A minibinder against a Kocuria single-stranded DNA-binding protein

The surface covered by the binder was a stretch of beta strands and their adjoining loops on a single-stranded DNA-binding protein from Kocuria. It mixed small polar side chains with exposed tryptophans and charged residues. Nothing was measured in the laboratory: every structure and outcome here was computed.

Target sequence: MARNEVTLEGFVRKIDLRYTPSGTAVLNLKVPIDRRAKNKDTGEWETTNTTWWQLTTWQEDAEFQAEHLQEGSLIQFTGMPELEQQEGRDGKTYFNAVMKWPKIALVLRAPREKPQGGQRGQQSSQGGRSAWSQPAPQGGARGGYDWGADSEDEPPF

Starting binder: SYGYSVEEAESMAREYIRKAESLIENGEDRELAMDYLLEAMIRIMYLEYKGAESEAEAEFKALLSRLSPDNLRAFKDLAYSFMGFPLDQ

Folding the sequences together gives this model.
Amino acid sequence: MARNEVTLEGFVRKIDLRYTPSGTAVLNLKVPIDRRAKNKDTGEWETTNTTWWQLTTWQEDAEFQAEHLQEGSLIQFTGMPELEQQEGRDGKTYFNAVMKWPKIALVLRAPREKPQGGQRGQQSSQGGRSAWSQPAPQGGARGGYDWGADSEDEPPF
Amino acid sequence: SYGYSVEEAESMAREYIRKAESLIENGEDRELAMDYLLEAMIRIMYLEYKGAESEAEAEFKALLSRLSPDNLRAFKDLAYSFMGFPLDQ
């Protein structure tokens, strides 16, 4: 049986959980997907287009996803792609890429240290993410930690 | 968590359609009628996602085809507010 599904990966930019008057949960996620291409003249990679995906899930799945996702979550989403036509305030026609009832998977990534001017070790992107992880898994080398720093798990023999 | 069974979703959709139809024919409580249409549409979309054939879908489309232009627009606006498809306006 043919499955007309696609899988895409992107960062959640917006999470909007609402309830209908009868109490049905509706979760909307917005996920931009950039298309990058090499500029023939410069050799540099650049973003040539951004497609905003709108993902909608209902009922118990909507509440569960809302509990486990946040802005900045990296997800893979799989489902049937649709284009829905919208008219903007400027009178122009826009097309929304939409997916209903997506299968969503969180993509887990190690936190990444980024230099900040002036202060050592300051990382704007590491706020809540640093709190959930063990001491940086491989940081033991030089300012990071080795997550296998529980070397006690492997006896010398 | 899991969703409704196919049978439950079908039964609920048909009930919501009947309730909406009654309110529309009586000219009463437009907002509630639109809410019932929304609940029916959600269950019909679930049935479609499950790949199930649905008598409720045919009944729903028939009811939509009989809506006044004003009621159809009101329903579409409500549905868009919950389905996450509006562009900037």

The binder laid its second helix across the target's Thr20 to Thr24 turn and on toward Trp58 and Trp101, while its fourth helix and the following loop lay against the strands. Each variant was built on, and compared with, the best design so far, called the reference.

Engineered into the starting binder, phenylalanine in place of Leu38 loosened predicted binding. The leucine, in the second helix, had rested against the target's Thr20. The variant could not be placed reliably, so its contacts were unknown, but the ring may have been too bulky there.

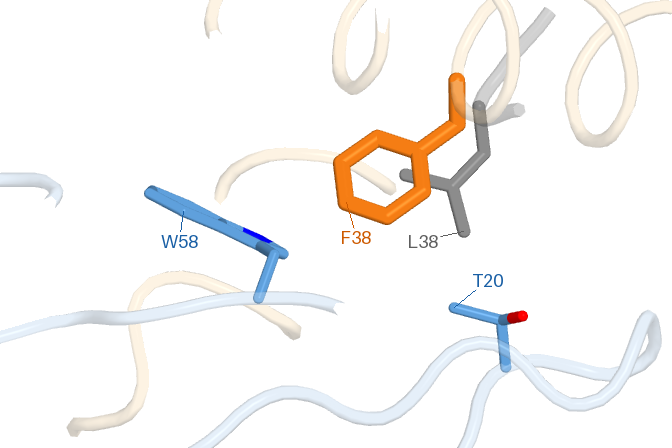
Phenylalanine in place of Leu38 near target Thr20 and Trp58, with the old side chain gray, the new one orange and target residues blue. Dashes in these pictures mark polar contacts in a single prediction; only those that persist from model to model count as bonds in the text.

In silico, the affinity of the variant with tyrosine in place of Leu87 was on par with the reference. This loop leucine had touched the target's Asn96, whereas tyrosine found no lasting partner, suggesting that the contact contributed little. Leucine stayed.

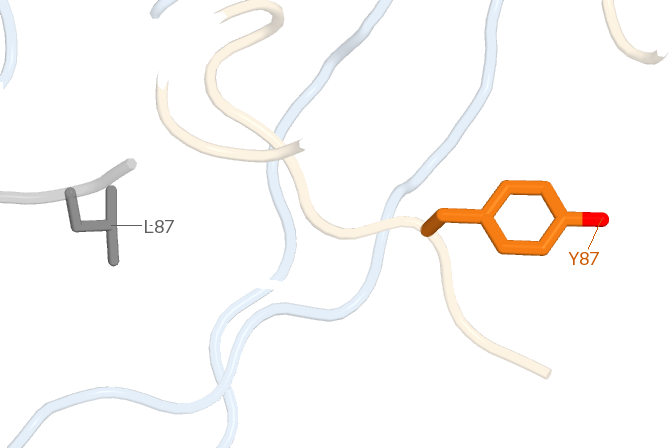
Tyrosine in place of Leu87, with the old binder laid onto the new pose and no target residue close enough to draw.

Predicted binding with serine in place of Glu39 worsened sharply. From the second helix, the glutamate had hydrogen-bonded to the target's Thr20 and Thr24 and leaned on Ser22. No dependable binding geometry emerged with serine, which was probably too short to reach those threonines.

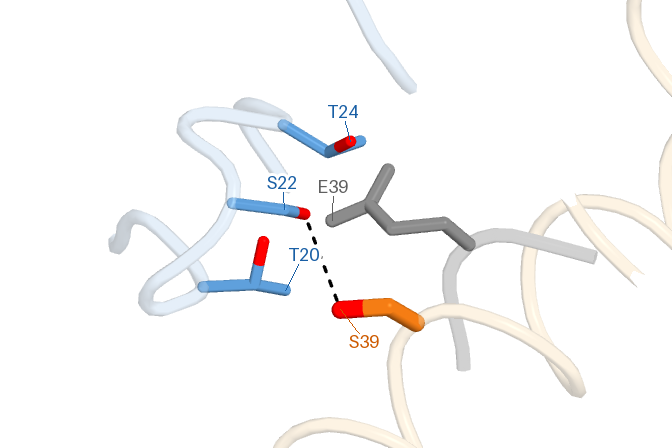
Serine in place of Glu39, with target Thr20, Ser22 and Thr24.

Histidine in place of Asp88 was flagged by the prediction as probably indistinguishable from the reference. The aspartate, near the binder's C terminus, had no regular partner, and histidine only grazed the target's Asp90 and Tyr94. It was not kept.

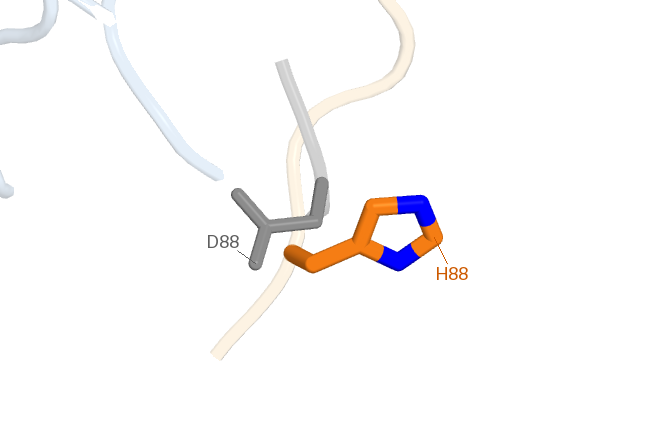
Histidine in place of Asp88, with no target residue close enough to draw.

For the variant with leucine in place of Asp35, the modelled interface bound worse. The aspartate, in the second helix, had sat against the target's Pro21. Leucine might seem a natural partner for proline, but the complex became uncertain, perhaps because this edge of the site suited a polar group.

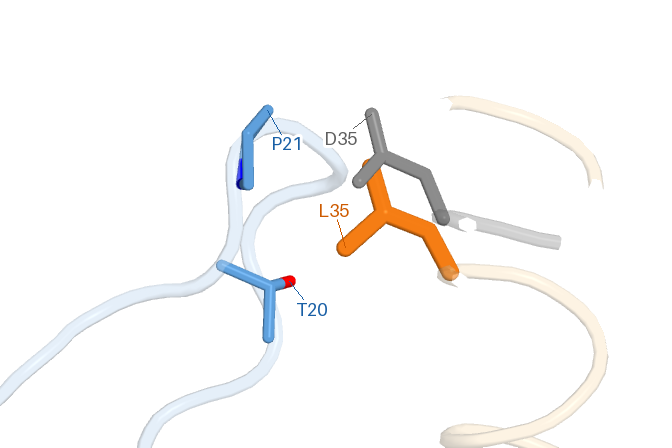
Leucine in place of Asp35, with target Thr20 and Pro21.

Glutamine in place of Leu38, isoleucine in place of Glu39 and tyrosine in place of Gly84 were evaluated together, and the computed call was strongly unfavorable. No trustworthy placement remained. Isoleucine could not make the glutamate's hydrogen bonds, glutamine made the contact with the target's Thr20 polar, and tyrosine added bulk where a loop glycine had skimmed the target's Gln54. Any of these could have contributed.

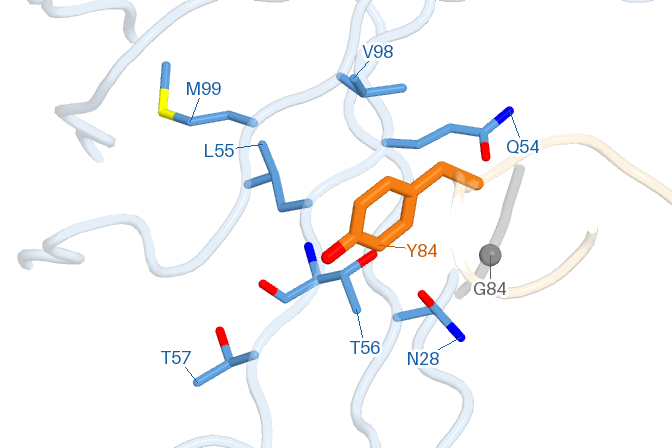
Tyrosine in place of Gly84, laid onto the earlier design's pose, with target residues including Asn28, Gln54, Thr56 and Val98.

Introduced together, asparagine in place of Tyr36, valine in place of Ala52 and tyrosine in place of Ser81 tightened predicted binding. Binder positions 36 and 52 had no consistent target contact before or after. In the fourth helix, Tyr81 kept the serine's backbone hydrogen bond to the target's Arg18 and also packed against that residue. Aromatic rings pair well with arginine, a plausible explanation, though no variant isolated it. All three substitutions entered the reference.

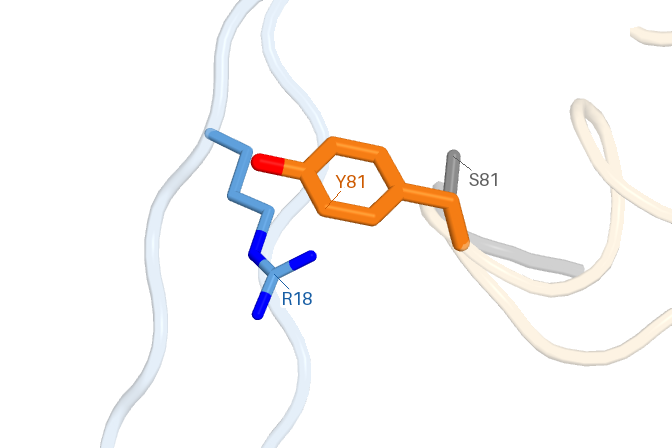
Tyrosine in place of Ser81, with target Arg18.

With glutamate in place of the binder's Arg18, glutamine in place of Arg73, tyrosine in place of Phe82 and tyrosine in place of Pro86, computed affinity improved over the reference. Neither helical arginine had engaged the target, nor did their replacements. Tyr82, like phenylalanine, lay along the target's Arg18 to Pro21 with a backbone hydrogen bond to Asn28, and Tyr86, like proline, merely brushed the target's Glu84. The binder's Phe85 newly packed against the target's Trp58, which may have helped, but no single substitution could be credited. All four were carried forward.

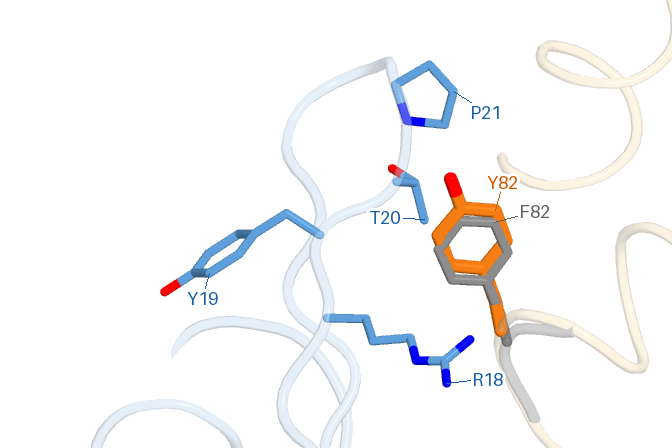
Tyrosine in place of Phe82, with target Arg18, Tyr19, Thr20 and Pro21.

Predicted binding with arginine in place of Lys50 held. Neither side chain engaged the target from this spot on the second helix, and the charge was conserved. The reference was unchanged.

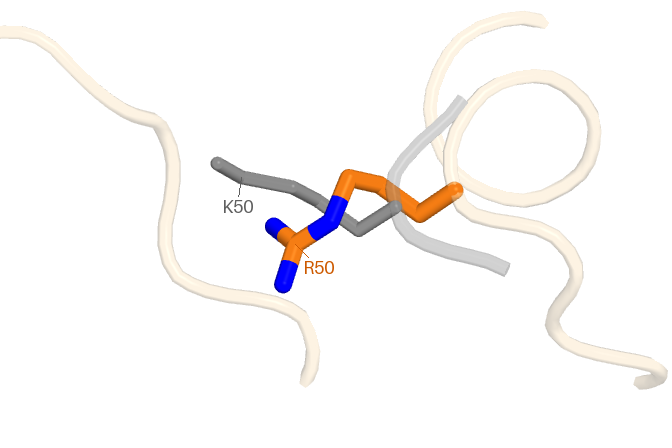
Arginine in place of Lys50, with no target residue close enough to draw.

A variant with aspartate in place of Tyr2, aspartate in place of Glu48, phenylalanine in place of Tyr82 and glutamine in place of Gly84 was predicted to be probably looser than the reference. Binder position 2 lost its packing on the target's Glu60, and position 48 its faint touch on Arg3. Phe82 kept the tyrosine's contacts, while Gln84 made only glancing ones. The binder also shifted, losing Tyr49's backbone hydrogen bond to the target's Arg3 and Phe85's packing on Trp58. The cost could not be assigned to one substitution.

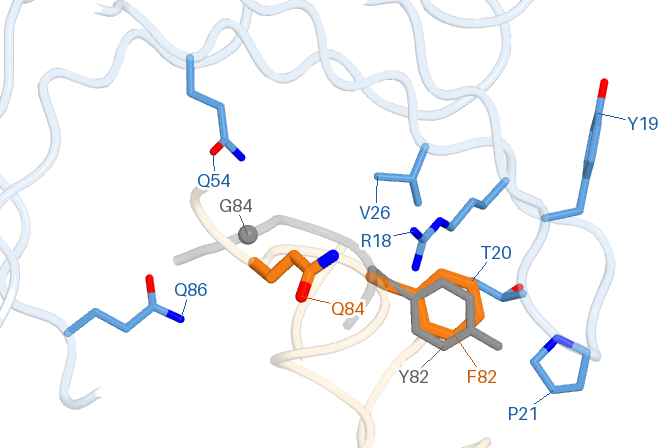
Phenylalanine in place of Tyr82 and glutamine in place of Gly84, with target Arg18 to Pro21, Val26, Gln54 and Gln86.

With proline in place of Phe85, the modelled interface bound worse. The phenylalanine had reached from its loop to the target's Thr56, Trp58, Glu84, Val98 and Lys100, whereas proline rested only on Asn96. The binder moved and traded hydrogen bonds, gaining some to the target's Tyr19 and Gln54 while losing Tyr49's to Arg3 and Met83's to Gln54. These apparently did not make up for the missing ring.

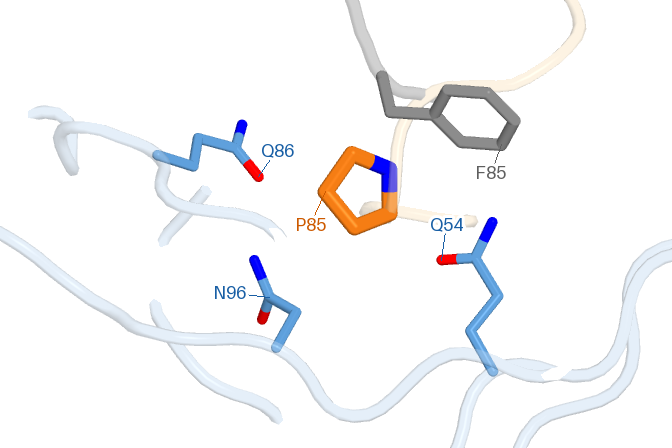
Proline in place of Phe85, with the old binder laid onto the new pose and target Gln54, Gln86 and Asn96.

Tyrosine in place of Leu78 was evaluated, and the computed call was favorable. The leucine, in the fourth helix, had made no sustained target contact, and tyrosine only just reached Pro21. Elsewhere, the binder's Asp35 gained a hydrogen bond to the target's Ser22, and Tyr80 packed against and hydrogen-bonded to the target's Glu84. Tyr81 lost its packing on Arg18, and Tyr82 its backbone bond to Asn28. The benefit therefore seemed indirect, arising from how the binder settled. This variant became the reference.

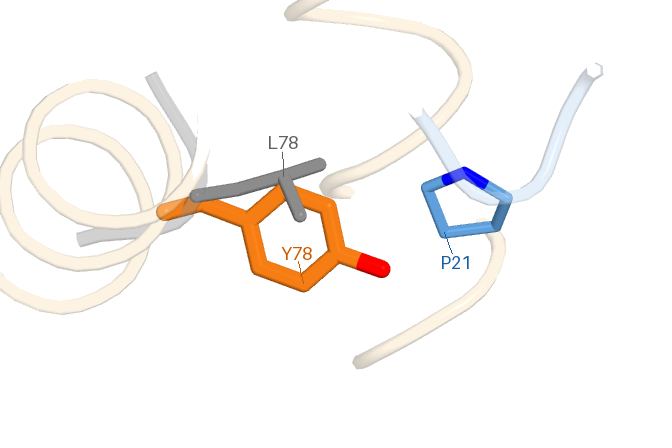
Tyrosine in place of Leu78, with target Pro21.

Engineered into that reference, tyrosine in place of Phe85 loosened predicted binding. The ring still met the target's Thr56, Trp58 and Lys100, but exchanged Val98 for Gln54. Although the binder's Ile42 gained packing on Thr24, Tyr80 lost its packing on the target's Glu84, and Leu87 on Glu82. The hydroxyl may have fitted poorly in this partly nonpolar patch.

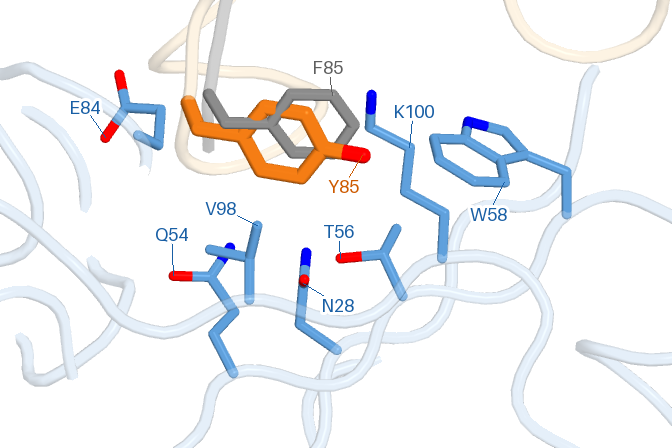
Tyrosine in place of Phe85, with target residues including Gln54, Thr56, Trp58, Val98 and Lys100.

In silico, affinity with tyrosine in place of Met45 matched the reference. From the second helix, methionine had touched the target's Trp58, Lys100 and Trp101; tyrosine gave up Trp101. The binder's Glu48 gained a salt bridge to Lys100 but approached the target's like-charged Glu82, and Leu87 lost contact with Lys100. Gains and losses perhaps cancelled, and methionine stayed.

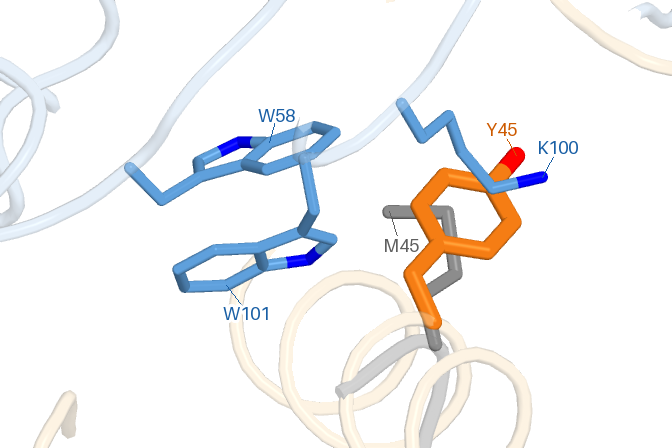
Tyrosine in place of Met45, with target Trp58, Lys100 and Trp101.

Predicted binding with leucine in place of Asp35, now in the newer reference, worsened sharply. Again no reliable complex emerged. The aspartate by then both touched the target's Pro21 and hydrogen-bonded to Ser22, a bond leucine could not supply, which might explain the larger penalty.

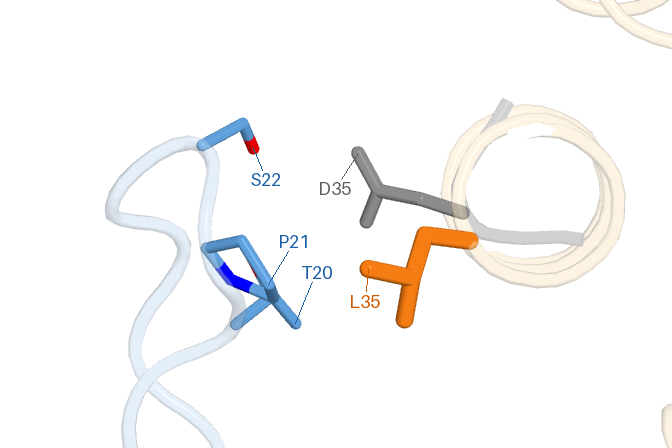
Leucine in place of Asp35, with target Thr20, Pro21 and Ser22.

The best design was thus the variant that introduced Tyr78, which also carried Glu18, Asn36, Val52, Gln73, Tyr81, Tyr82 and Tyr86. Its interface was modelled with confidence, and it was predicted to bind far better than the starting binder.

Final binder: SYGYSVEEAESMAREYIEKAESLIENGEDRELAMDNLLEAMIRIMYLEYKGVESEAEAEFKALLSRLSPDNLQAFKDYAYYYMGFYLDQ

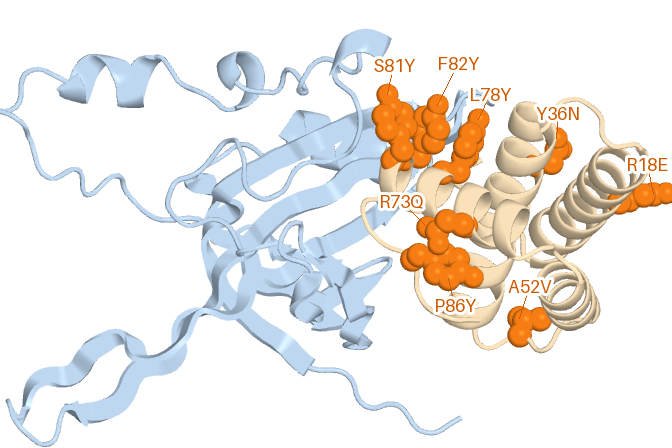
The final complex, with the target pale blue, the binder pale orange and side chains that differ from the start as orange spheres.

At the target's Thr20 to Thr24 turn, the predictions favored hydrogen-bond acceptors of suitable reach, the binder's Glu39 and Asp35, with leucine at position 38. Over the target's Trp58, Val98 and Lys100, they favored phenylalanine at binder position 85. The binder's Ile42, Met45, Tyr46 and Tyr49 covered the exposed tryptophans, though only position 45 was varied, and it tolerated tyrosine. Along the strands, the favored design used backbone hydrogen bonds from Tyr81, Met83 and Tyr86, aromatic packing from Tyr80 and Tyr82, and tyrosine at the peripheral position 78. The substitutions to avoid, by these predictions, were serine at 39, leucine at 35, phenylalanine at 38, and proline or tyrosine at 85. Replacing Gly84 was also suspect, though it was never tested alone.